Nanobody design against ribosomal protein uS8

The target is the bacterial small ribosomal subunit protein uS8: MDKVANLLISIKNAYRSSKTPILVKTSKYKLEILKILKKYKYIIDFKKVEDSNVEIVLDTENRIDMPIKRDSKPGRRLYIRSKDIYLPRKGIIILSTSKGLKESREAKKEKIGGEKLFSIIE

The starting binder is a nanobody of 117 residues: QVQLQESGGGLVQAGGSLRLSCAASGSTEKDGTMGWYRQAPGKQRELVAVITPVTDFIADSVKGRFTISRDNAKNTVYLQMDSLRPEDTAVYYCNAKDVGNYKVRYWGQGTQVTVSS

Computed backbone of the complex, before any changes:
Amino acid sequence: MDKVANLLISIKNAYRSSKTPILVKTSKYKLEILKILKKYKYIIDFKKVEDSNVEIVLDTENRIDMPIKRDSKPGRRLYIRSKDIYLPRKGIIILSTSKGLKESREAKKEKIGGEKLFSIIE
Amino acid sequence: QVQLQESGGGLVQAGGSLRLSCAASGSTEKDGTMGWYRQAPGKQRELVAVITPVTDFIADSVKGRFTISRDNAKNTVYLQMDSLRPEDTAVYYCNAKDVGNYKVRYWGQGTQVTVSS
């Protein structure tokens, strides 16, 4: 089961239906993804709630979509060396690295490669 | 159908406080999500705070200075604004969404908050 894709799709669908807040099951890895989405303002905030759930608040009044591209999948992993990292002019690319989740600009500055997980390219 | 009425705005000096109220009438669900937005001239409307049945959220730009609360008996949501700054100057709007159809949303008319230096 691709838990990362499920989280990102849930957020995308919530924006498209103007639904906020949304409640999703969480994991340590999903919480790290949410921290990045908040840092880059793709979500407003999130808080852990009962039964290993997280409540996520979206800015549905100012955003109607989160255009995601899921690059690595369970059957096909995409790994990128640090020198090959492409820096998008708009949006973000998220890598899973030996030092945790990094945005592409951060990863390139630190000269760290990793698995290209997903992109939000506007 | 829901009607929202904001009150409590006004002119205040920097460092001061205001308490905004949003009274809801009509067939609101008591477990509904309500929020406060603000819009300064020439700027995009931004979320300030949200209250849900289980928790609340405060935008980072006002964290530590603003709090949101709800009085379910009065069907009223409050925004307590402390340590106000000139950049908090805006029209503040209360918002609610229809529980049965999230595309239906309710807005108040807005209340002006002006913070002078």

The site combines target strand residues Ile44 to Lys47, Glu55 and Val57 with two mostly loop segments, Ser17 to Pro21 and Asp59 to Asn62. Of the nanobody's three binding loops, CDR2 lies against the strands, while CDR1 and CDR3 meet the first segment. CDR3 and the framework reach the second. Numbering is sequential along each chain, with no antibody scheme.

All structures and outcomes here are computed, with a model judging predicted interfaces, and none is measured. Every mutation is in the binder, and each trial is compared with the parent sequence, the best design up to that point.

Trial 1. What does Tyr102→Gln in CDR3 do?

Result: The modelled interface deteriorates. Both side chains rest against target Lys19, so the contacts alone do not explain the loss. A flat ring may cover the hydrocarbon part of that lysine better than flexible glutamine does.

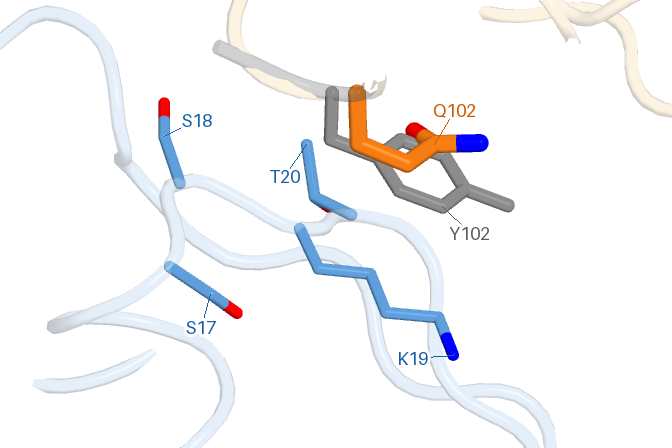
Tyr102→Gln near target Lys19, with the old side chain gray, the new one orange and target residues blue. Only one of the repeated predictions is pictured each time, with dashes for its possible hydrogen bonds; the text follows the consensus of the predictions, so the two can differ.

Trial 2. How does Phe57→Trp in CDR2 fare?

Result: The modelled interface improves, and Trp57 enters the parent sequence. Phenylalanine touches target Asp45, Phe46, Lys47, Glu55 and Val57, whereas the larger tryptophan settles on Ile44 and Asp45. Binder Tyr37 and Leu47 now reach target Asp59, and binder Val54 meets target Val49. In exchange, binder Asp56 gives up its bonds to target Lys47, and binder Thr33 eases off target Pro21. The benefit may come from this wider rearrangement as much as from the ring itself.

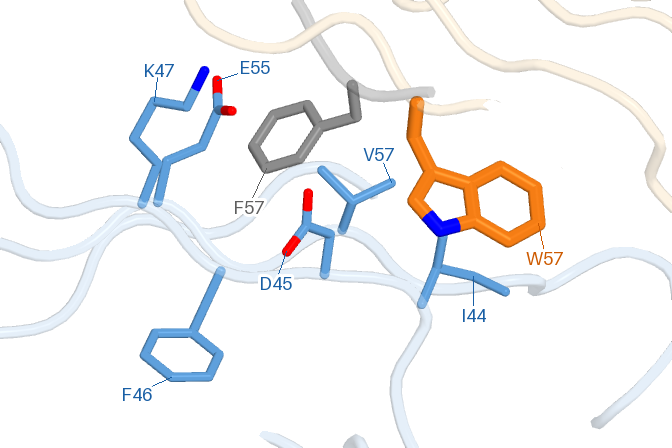
Phe57→Trp with target Ile44 to Lys47, Glu55 and Val57.

Trial 3. What follows from Thr52→Ile in CDR2?

Result: The modelled interface deteriorates sharply. Threonine's hydroxyl forms a hydrogen bond with target Glu55. Isoleucine has no such group and leans on target Pro21 instead. The nanobody shifts, losing framework contacts with target Asp59 and Asn62, which suggests that the small polar residue helps hold it in register.

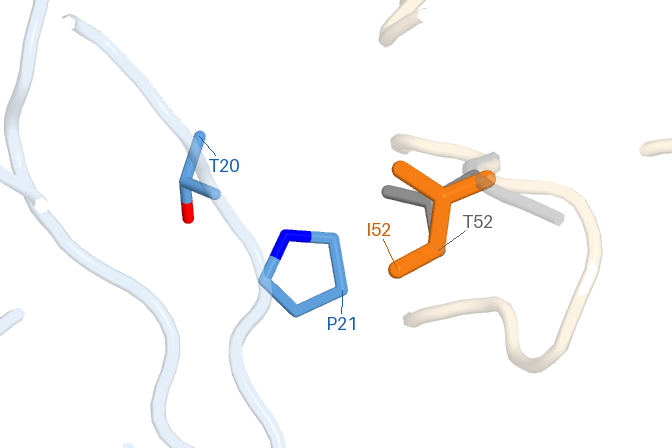
Thr52→Ile near target Thr20 and Pro21, with the old binder overlaid on the variant's pose.

Trial 4. What is the effect of Thr55→Lys in CDR2?

Result: A large deterioration follows. In the parent sequence, Thr55 hydrogen-bonds to target Glu55 and touches target Val57. The variant cannot be placed reliably, so its contacts are unknown. A long, positive side chain may be hard to accommodate near target Lys47.

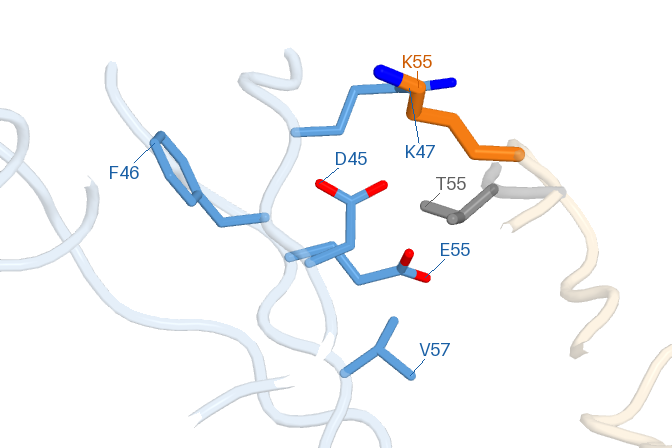
Thr55→Lys overlaid on the parent pose, with target Lys47, Glu55 and Val57.

Trial 5. What happens when Val54→Tyr and Trp57→Ala in CDR2 join Tyr102→Arg in CDR3?

Result: The modelled interface deteriorates. Tyr54 keeps valine's contacts with target Lys47, Val49 and Glu55. Arg102 stays on target Lys19 and adds a hydrogen bond to the backbone of target Pro21. Ala57 still touches target Asp45 but no longer reaches Ile44. Losing the large ring is a plausible cost, though this trial cannot separate the three mutations.

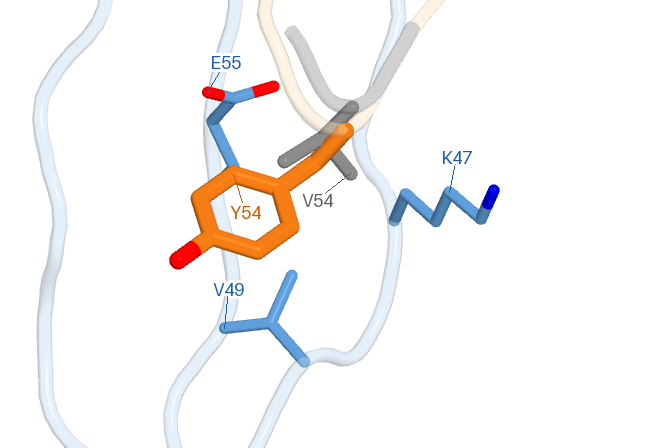
Val54→Tyr with target Lys47, Val49 and Glu55.

Trial 6. How do Thr33→Val, Thr55→Ala and Val99→Ile, one in each CDR, act together?

Result: The modelled interface deteriorates greatly. Val33 sits more firmly on target Pro21, and position 99 has no lasting contact before or after. Ala55 loses both the hydrogen bond to target Glu55 and the packing against Val57, while binder Val54 leaves target Val49. The thinner coverage of the strands is the likeliest cause.

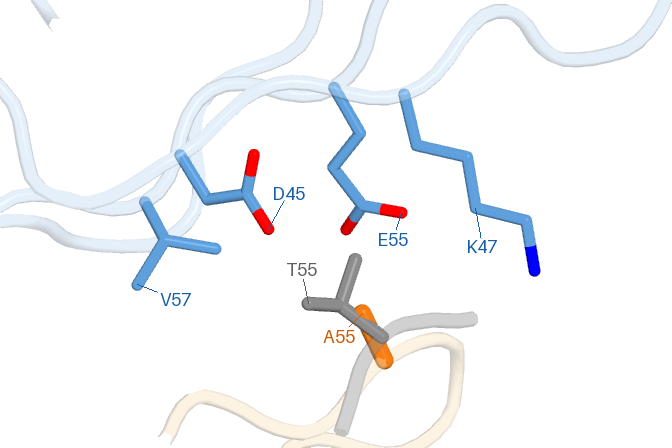
Thr55→Ala with target Asp45, Lys47, Glu55 and Val57.

Trial 7. What comes of Thr55→Asp in CDR2 with Tyr102→Asn and Arg105→Tyr in CDR3?

Result: The deterioration is severe, and no dependable pose emerges. Aspartate puts a negative charge where threonine bonds to the negative target Glu55. Tyrosine cannot reproduce the salt bridge from Arg105 to target Glu61, and asparagine removes the ring beside target Lys19. Any of these could contribute.

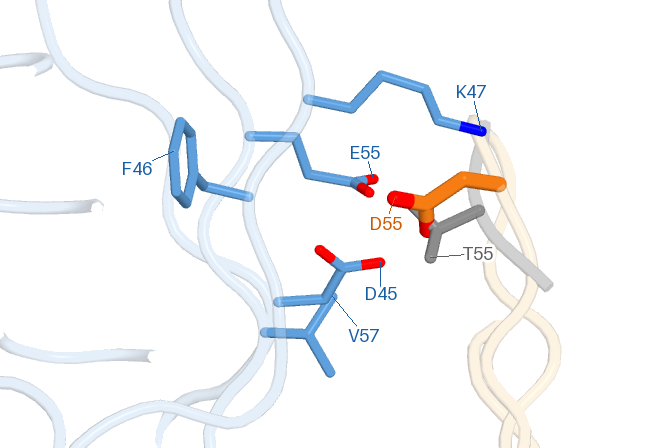
Thr55→Asp overlaid on the parent pose, with target Asp45, Lys47 and Glu55.

Trial 8. What does Val54→Tyr do on its own?

Result: The modelled interface improves, and Tyr54 is carried forward. Like valine, it lies against target Val49 and Glu55, although the backbone hydrogen bond to target Lys47 is absent from this prediction. No new partner appears, so the ring may simply cover the same patch more fully. The other mutations in trial 5 appear to mask this benefit.

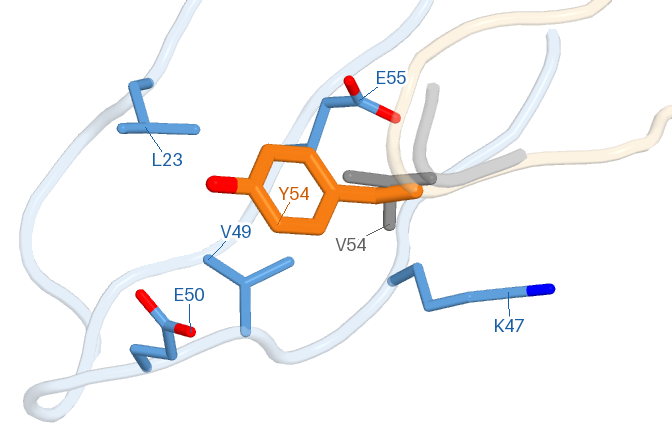
Val54→Tyr with target Leu23, Lys47, Val49, Glu50 and Glu55.

Trial 9. How does Tyr54→Asp compare?

Result: The modelled interface deteriorates steeply. Aspartate leaves target Val49 and Glu55 and finds no stable partner. The nanobody moves, and its framework loses contacts with target Asp59 and Asn62. A short carboxylate is probably a poor match for a patch that is partly hydrophobic and partly acidic.

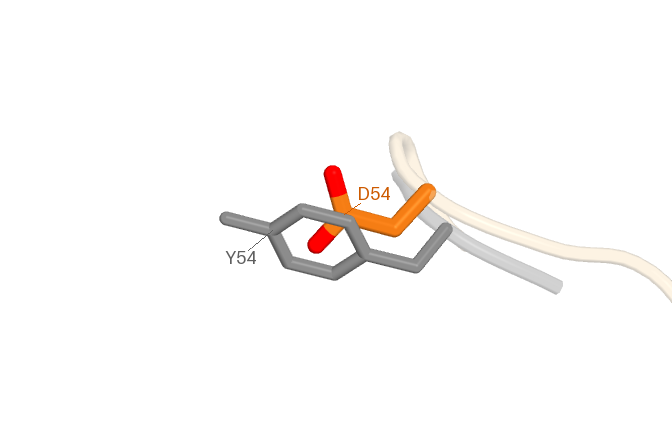
Tyr54→Asp, with the old binder overlaid on the variant's pose.

Trial 10. What happens with Thr55→Ile in CDR2 plus Lys97→Ile and Val99→Asn in CDR3?

Result: The modelled interface improves, and all three mutations join the parent sequence. Ile55 gives up the hydrogen bond to target Glu55 but packs against Asp45, Phe46 and Lys47 as well as Val57. Even charged residues offer carbon surface that a branched hydrophobic side chain can cover.

Ile97 stays on target Thr20 without lysine's hydrogen bonds to Ser18 and Thr60, and binder Arg105 takes up a bond to that same Thr60. Position 99 remains without a steady partner. The broader packing at position 55 is an appealing explanation, but it is not tested alone.

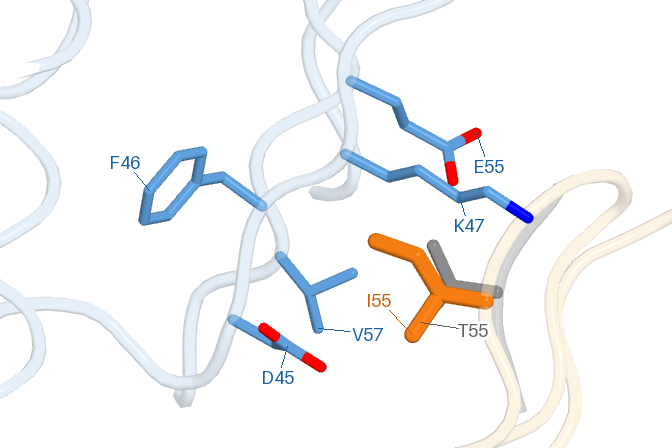
Thr55→Ile with target Asp45, Phe46, Lys47, Glu55 and Val57.

Trial 11. What do Thr33→Leu in CDR1 and Tyr102→Arg and Lys103→Pro in CDR3 do together?

Result: The modelled interface holds about level, and the parent sequence stays. Leu33 touches target Thr20 in addition to Pro21, and Pro103 trades target Ser17 for Ser18 while keeping Lys19. Position 102 is now unengaged with either side chain. Binder Asn99 gains contacts along this target loop as binder Ile97 loses its own, so gains and losses may cancel.

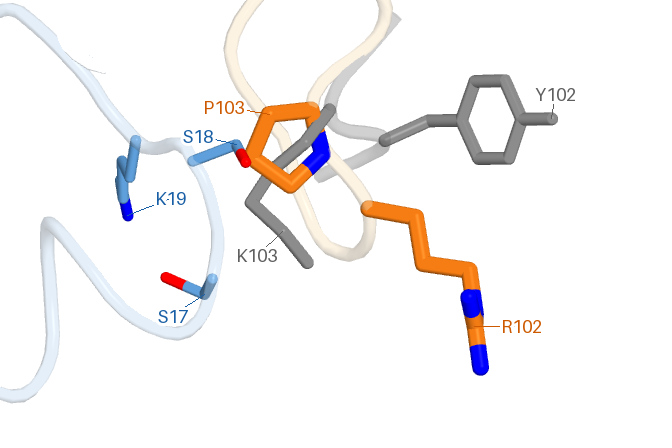
Lys103→Pro and Tyr102→Arg with target Ser17, Ser18 and Lys19.

Trial 12. What is the effect of Trp57→Ala alone?

Result: The modelled interface deteriorates. Tryptophan covers target Ile44 and Asp45 and hydrogen-bonds to the Ile44 backbone, while alanine retains only the Asp45 contact. The indole ring offers both a broad surface and a hydrogen-bond donor, and a methyl group apparently replaces neither.

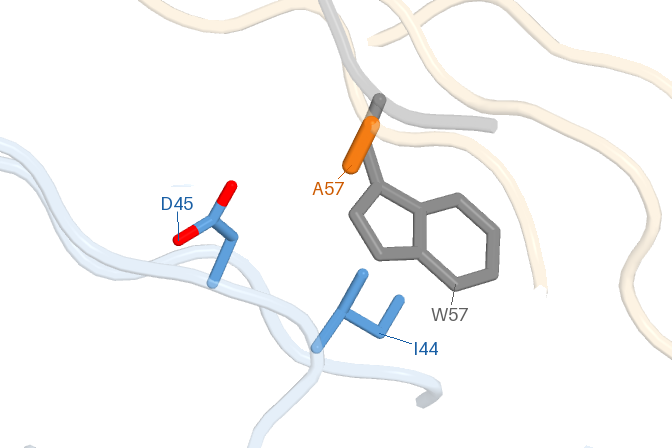
Trp57→Ala with target Ile44 and Asp45.

Trial 13. How does Ile55→Pro in CDR2 fare?

Result: There is a large deterioration. Isoleucine fits against target Asp45 to Lys47 and Val57, but the proline variant has no trustworthy placement. Proline restricts the backbone and lacks an amide hydrogen, so it may distort the loop as well as remove packing.

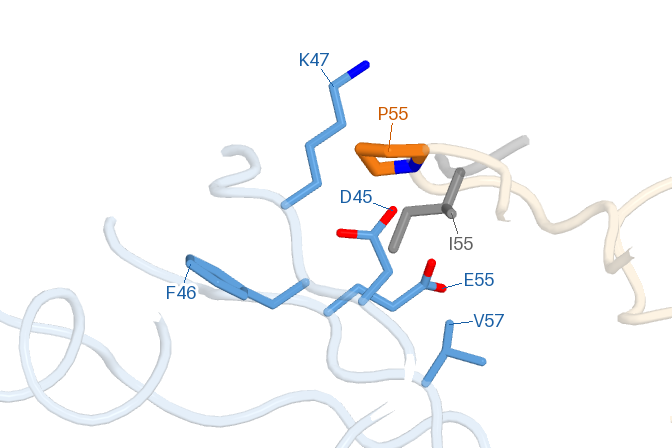
Ile55→Pro overlaid on the parent pose, with target Asp45 to Lys47 and Val57.

Trial 14. What follows from Tyr54→Leu in CDR2?

Result: The modelled interface deteriorates sharply. Here both residues touch target Val49 and Glu55 and make a backbone hydrogen bond with Lys47. Elsewhere, packing is lost between binder Thr52 and target Glu55, and between binder Ile97 and target Thr20. These differences hardly explain so large a drop, but hydrophobicity alone seems insufficient at position 54.

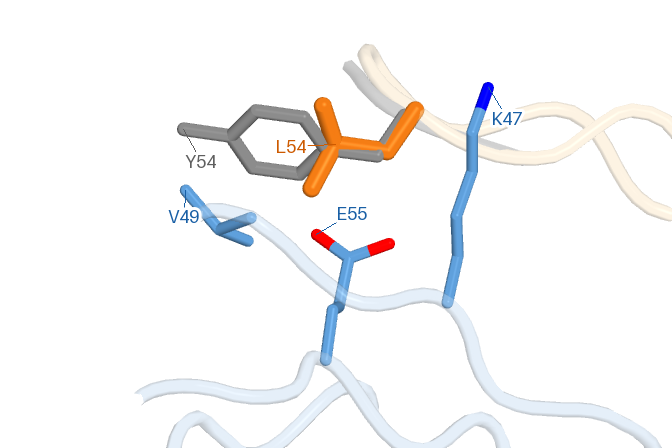
Tyr54→Leu with target Lys47, Val49 and Glu55.

Trial 15. What does Ile97→Leu in CDR3 do?

Result: The modelled interface is about as good as before, and the mutation is not kept. Both isomers touch target Thr20, suggesting that the position of the branch matters little. Binder Lys103 loses target Ser17 at no evident cost.

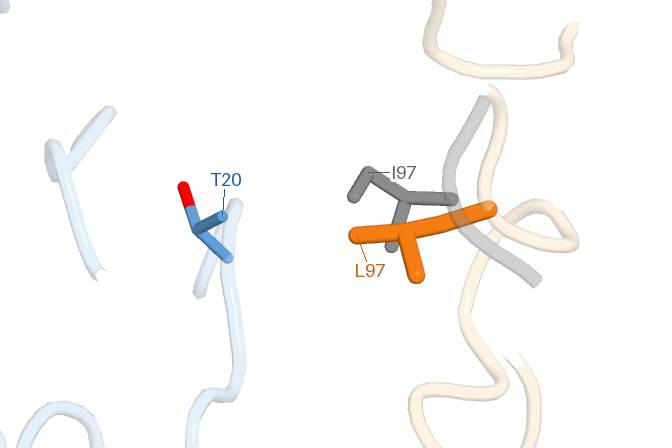
Ile97→Leu with target Thr20.

Trial 16. What comes of Gly32→Asn and Thr33→Leu in CDR1 with Pro53→Glu in CDR2?

Result: Little changes overall, so the parent sequence stands. Position 32 stays out of contact, and Glu53 loses proline's glancing touch on target Glu55. Leu33 again spans target Thr20 and Pro21, and binder Asn99 bonds to the backbone of the latter. Extra contact with this loop seems to bring little reward.

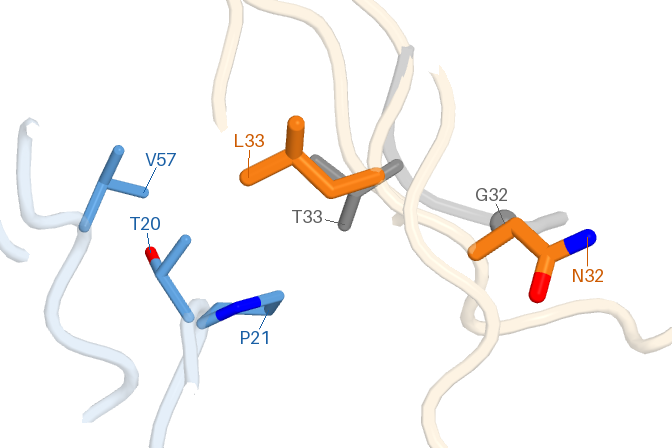
Thr33→Leu and Gly32→Asn with target Thr20, Pro21 and Val57.

Trial 17. How does Ile97→Ser in CDR3 compare?

Result: The modelled interface neither improves nor deteriorates appreciably, and Ile97 remains. The small, polar serine lets go of target Thr20, and binder Lys103 again leaves target Ser17. Hydrophobic packing at position 97 thus looks dispensable, which indirectly points to Ile55 as a source of the gain in trial 10.

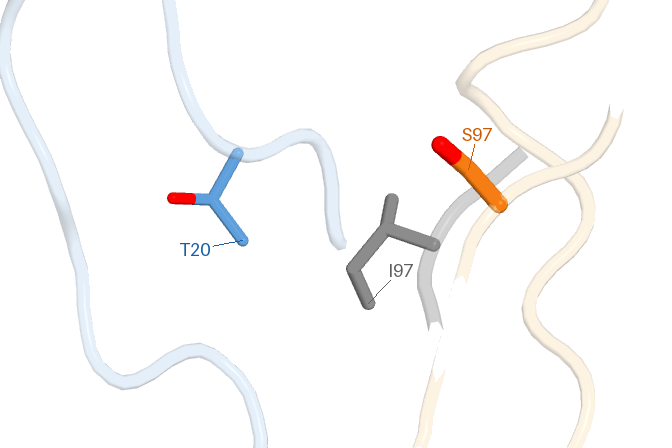
Ile97→Ser with target Thr20.

Trial 18. What happens with Pro53→Ala and Tyr54→Glu in CDR2 plus Asn99→Ser in CDR3?

Result: The modelled interface deteriorates heavily. Neither Ala53 nor Ser99 holds a contact, and Glu54 keeps tyrosine's partners, target Lys47, Val49 and Glu55. The pose nevertheless shifts, and binder Thr52 and Ile97 lose packing. An acid beside target Glu55 may be responsible, as may the loss of the aromatic ring or of proline's rigidity.

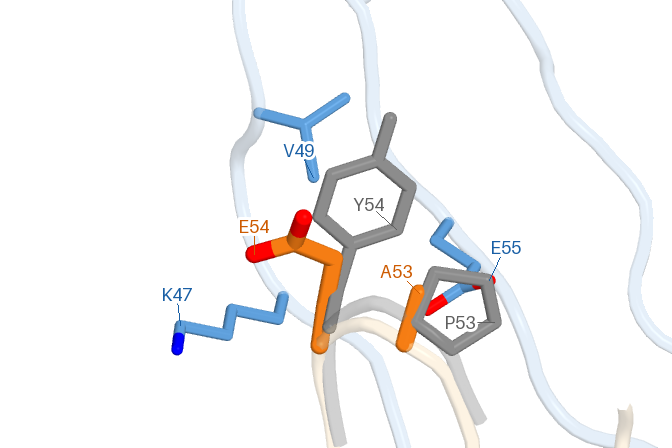
Tyr54→Glu and Pro53→Ala with target Lys47, Val49 and Glu55.

Trial 19. How do Val50→Trp, Thr52→Asp and Tyr54→Phe, all in CDR2, act together?

Result: The modelled interface deteriorates greatly. These positions abandon target Val57, Glu55 and Val49 as the nanobody adopts a different pose. Trp50 meets target Lys12, Asn13 and Arg16, Asp52 forms a salt bridge with target Lys12, and Phe54 lies on target Lys69 and Ile121. Bulk at position 50 and negative charge at 52 may disrupt the original fit, so phenylalanine at 54 cannot be judged separately.

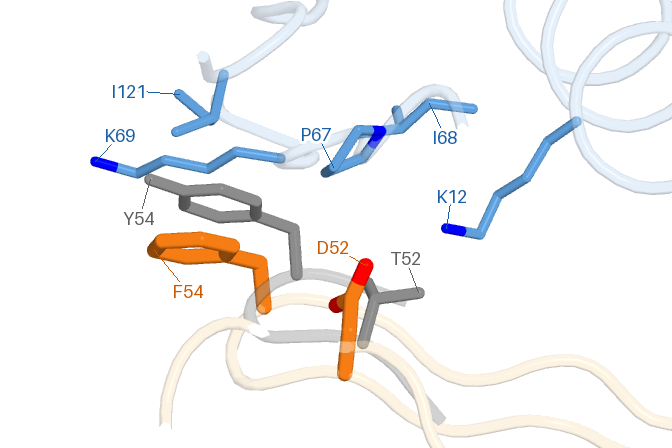
Tyr54→Phe and Thr52→Asp with target Lys12, Lys69 and Ile121, the old binder overlaid on the variant's pose.

The best design overall comes from trial 10, and its modelled interface is confidently predicted and greatly improved over the start. It carries Val54→Tyr, Thr55→Ile, Phe57→Trp, Lys97→Ile and Val99→Asn: QVQLQESGGGLVQAGGSLRLSCAASGSTEKDGTMGWYRQAPGKQRELVAVITPYIDWIADSVKGRFTISRDNAKNTVYLQMDSLRPEDTAVYYCNAIDNGNYKVRYWGQGTQVTVSS

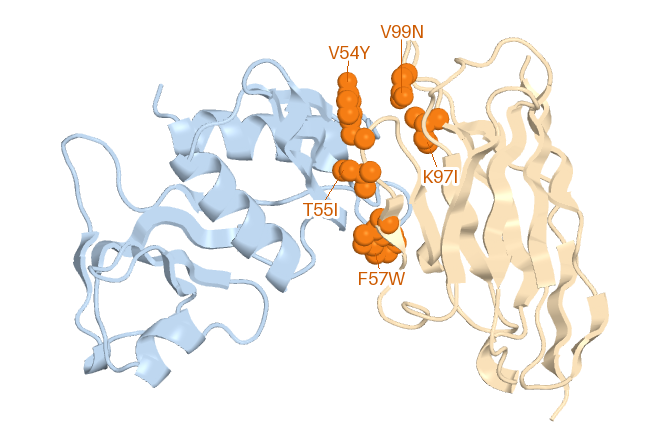
The final complex, with the target pale blue, the binder pale orange and side chains that differ from the start as orange spheres.

The predictions favor a binder whose CDR2 fits closely over the target's strands. They prefer a small hydrogen-bonding threonine at position 52 for target Glu55, tyrosine at 54 over target Val49 and Glu55, and tryptophan at 57 on target Ile44 and Asp45. At 55, branched, hydrophobic isoleucine appears to suit target Asp45 to Lys47 and Val57. Framework residues Tyr37, Arg45, Leu47 and Trp107, never mutated here, accompany this fit with contacts along target Asp59 to Asn62.

Binder position 97 is tolerant, as 33 and 103 seem to be in some combinations, and added contact with target Lys19 to Pro21 brings no clear predicted gain. The predictions argue against isoleucine at 52, acids or leucine at 54, lysine or proline at 55, and alanine at 57. Alanine or aspartate at 55, tryptophan at 50 and aspartate at 52 are also suspect, although each is seen only alongside other mutations.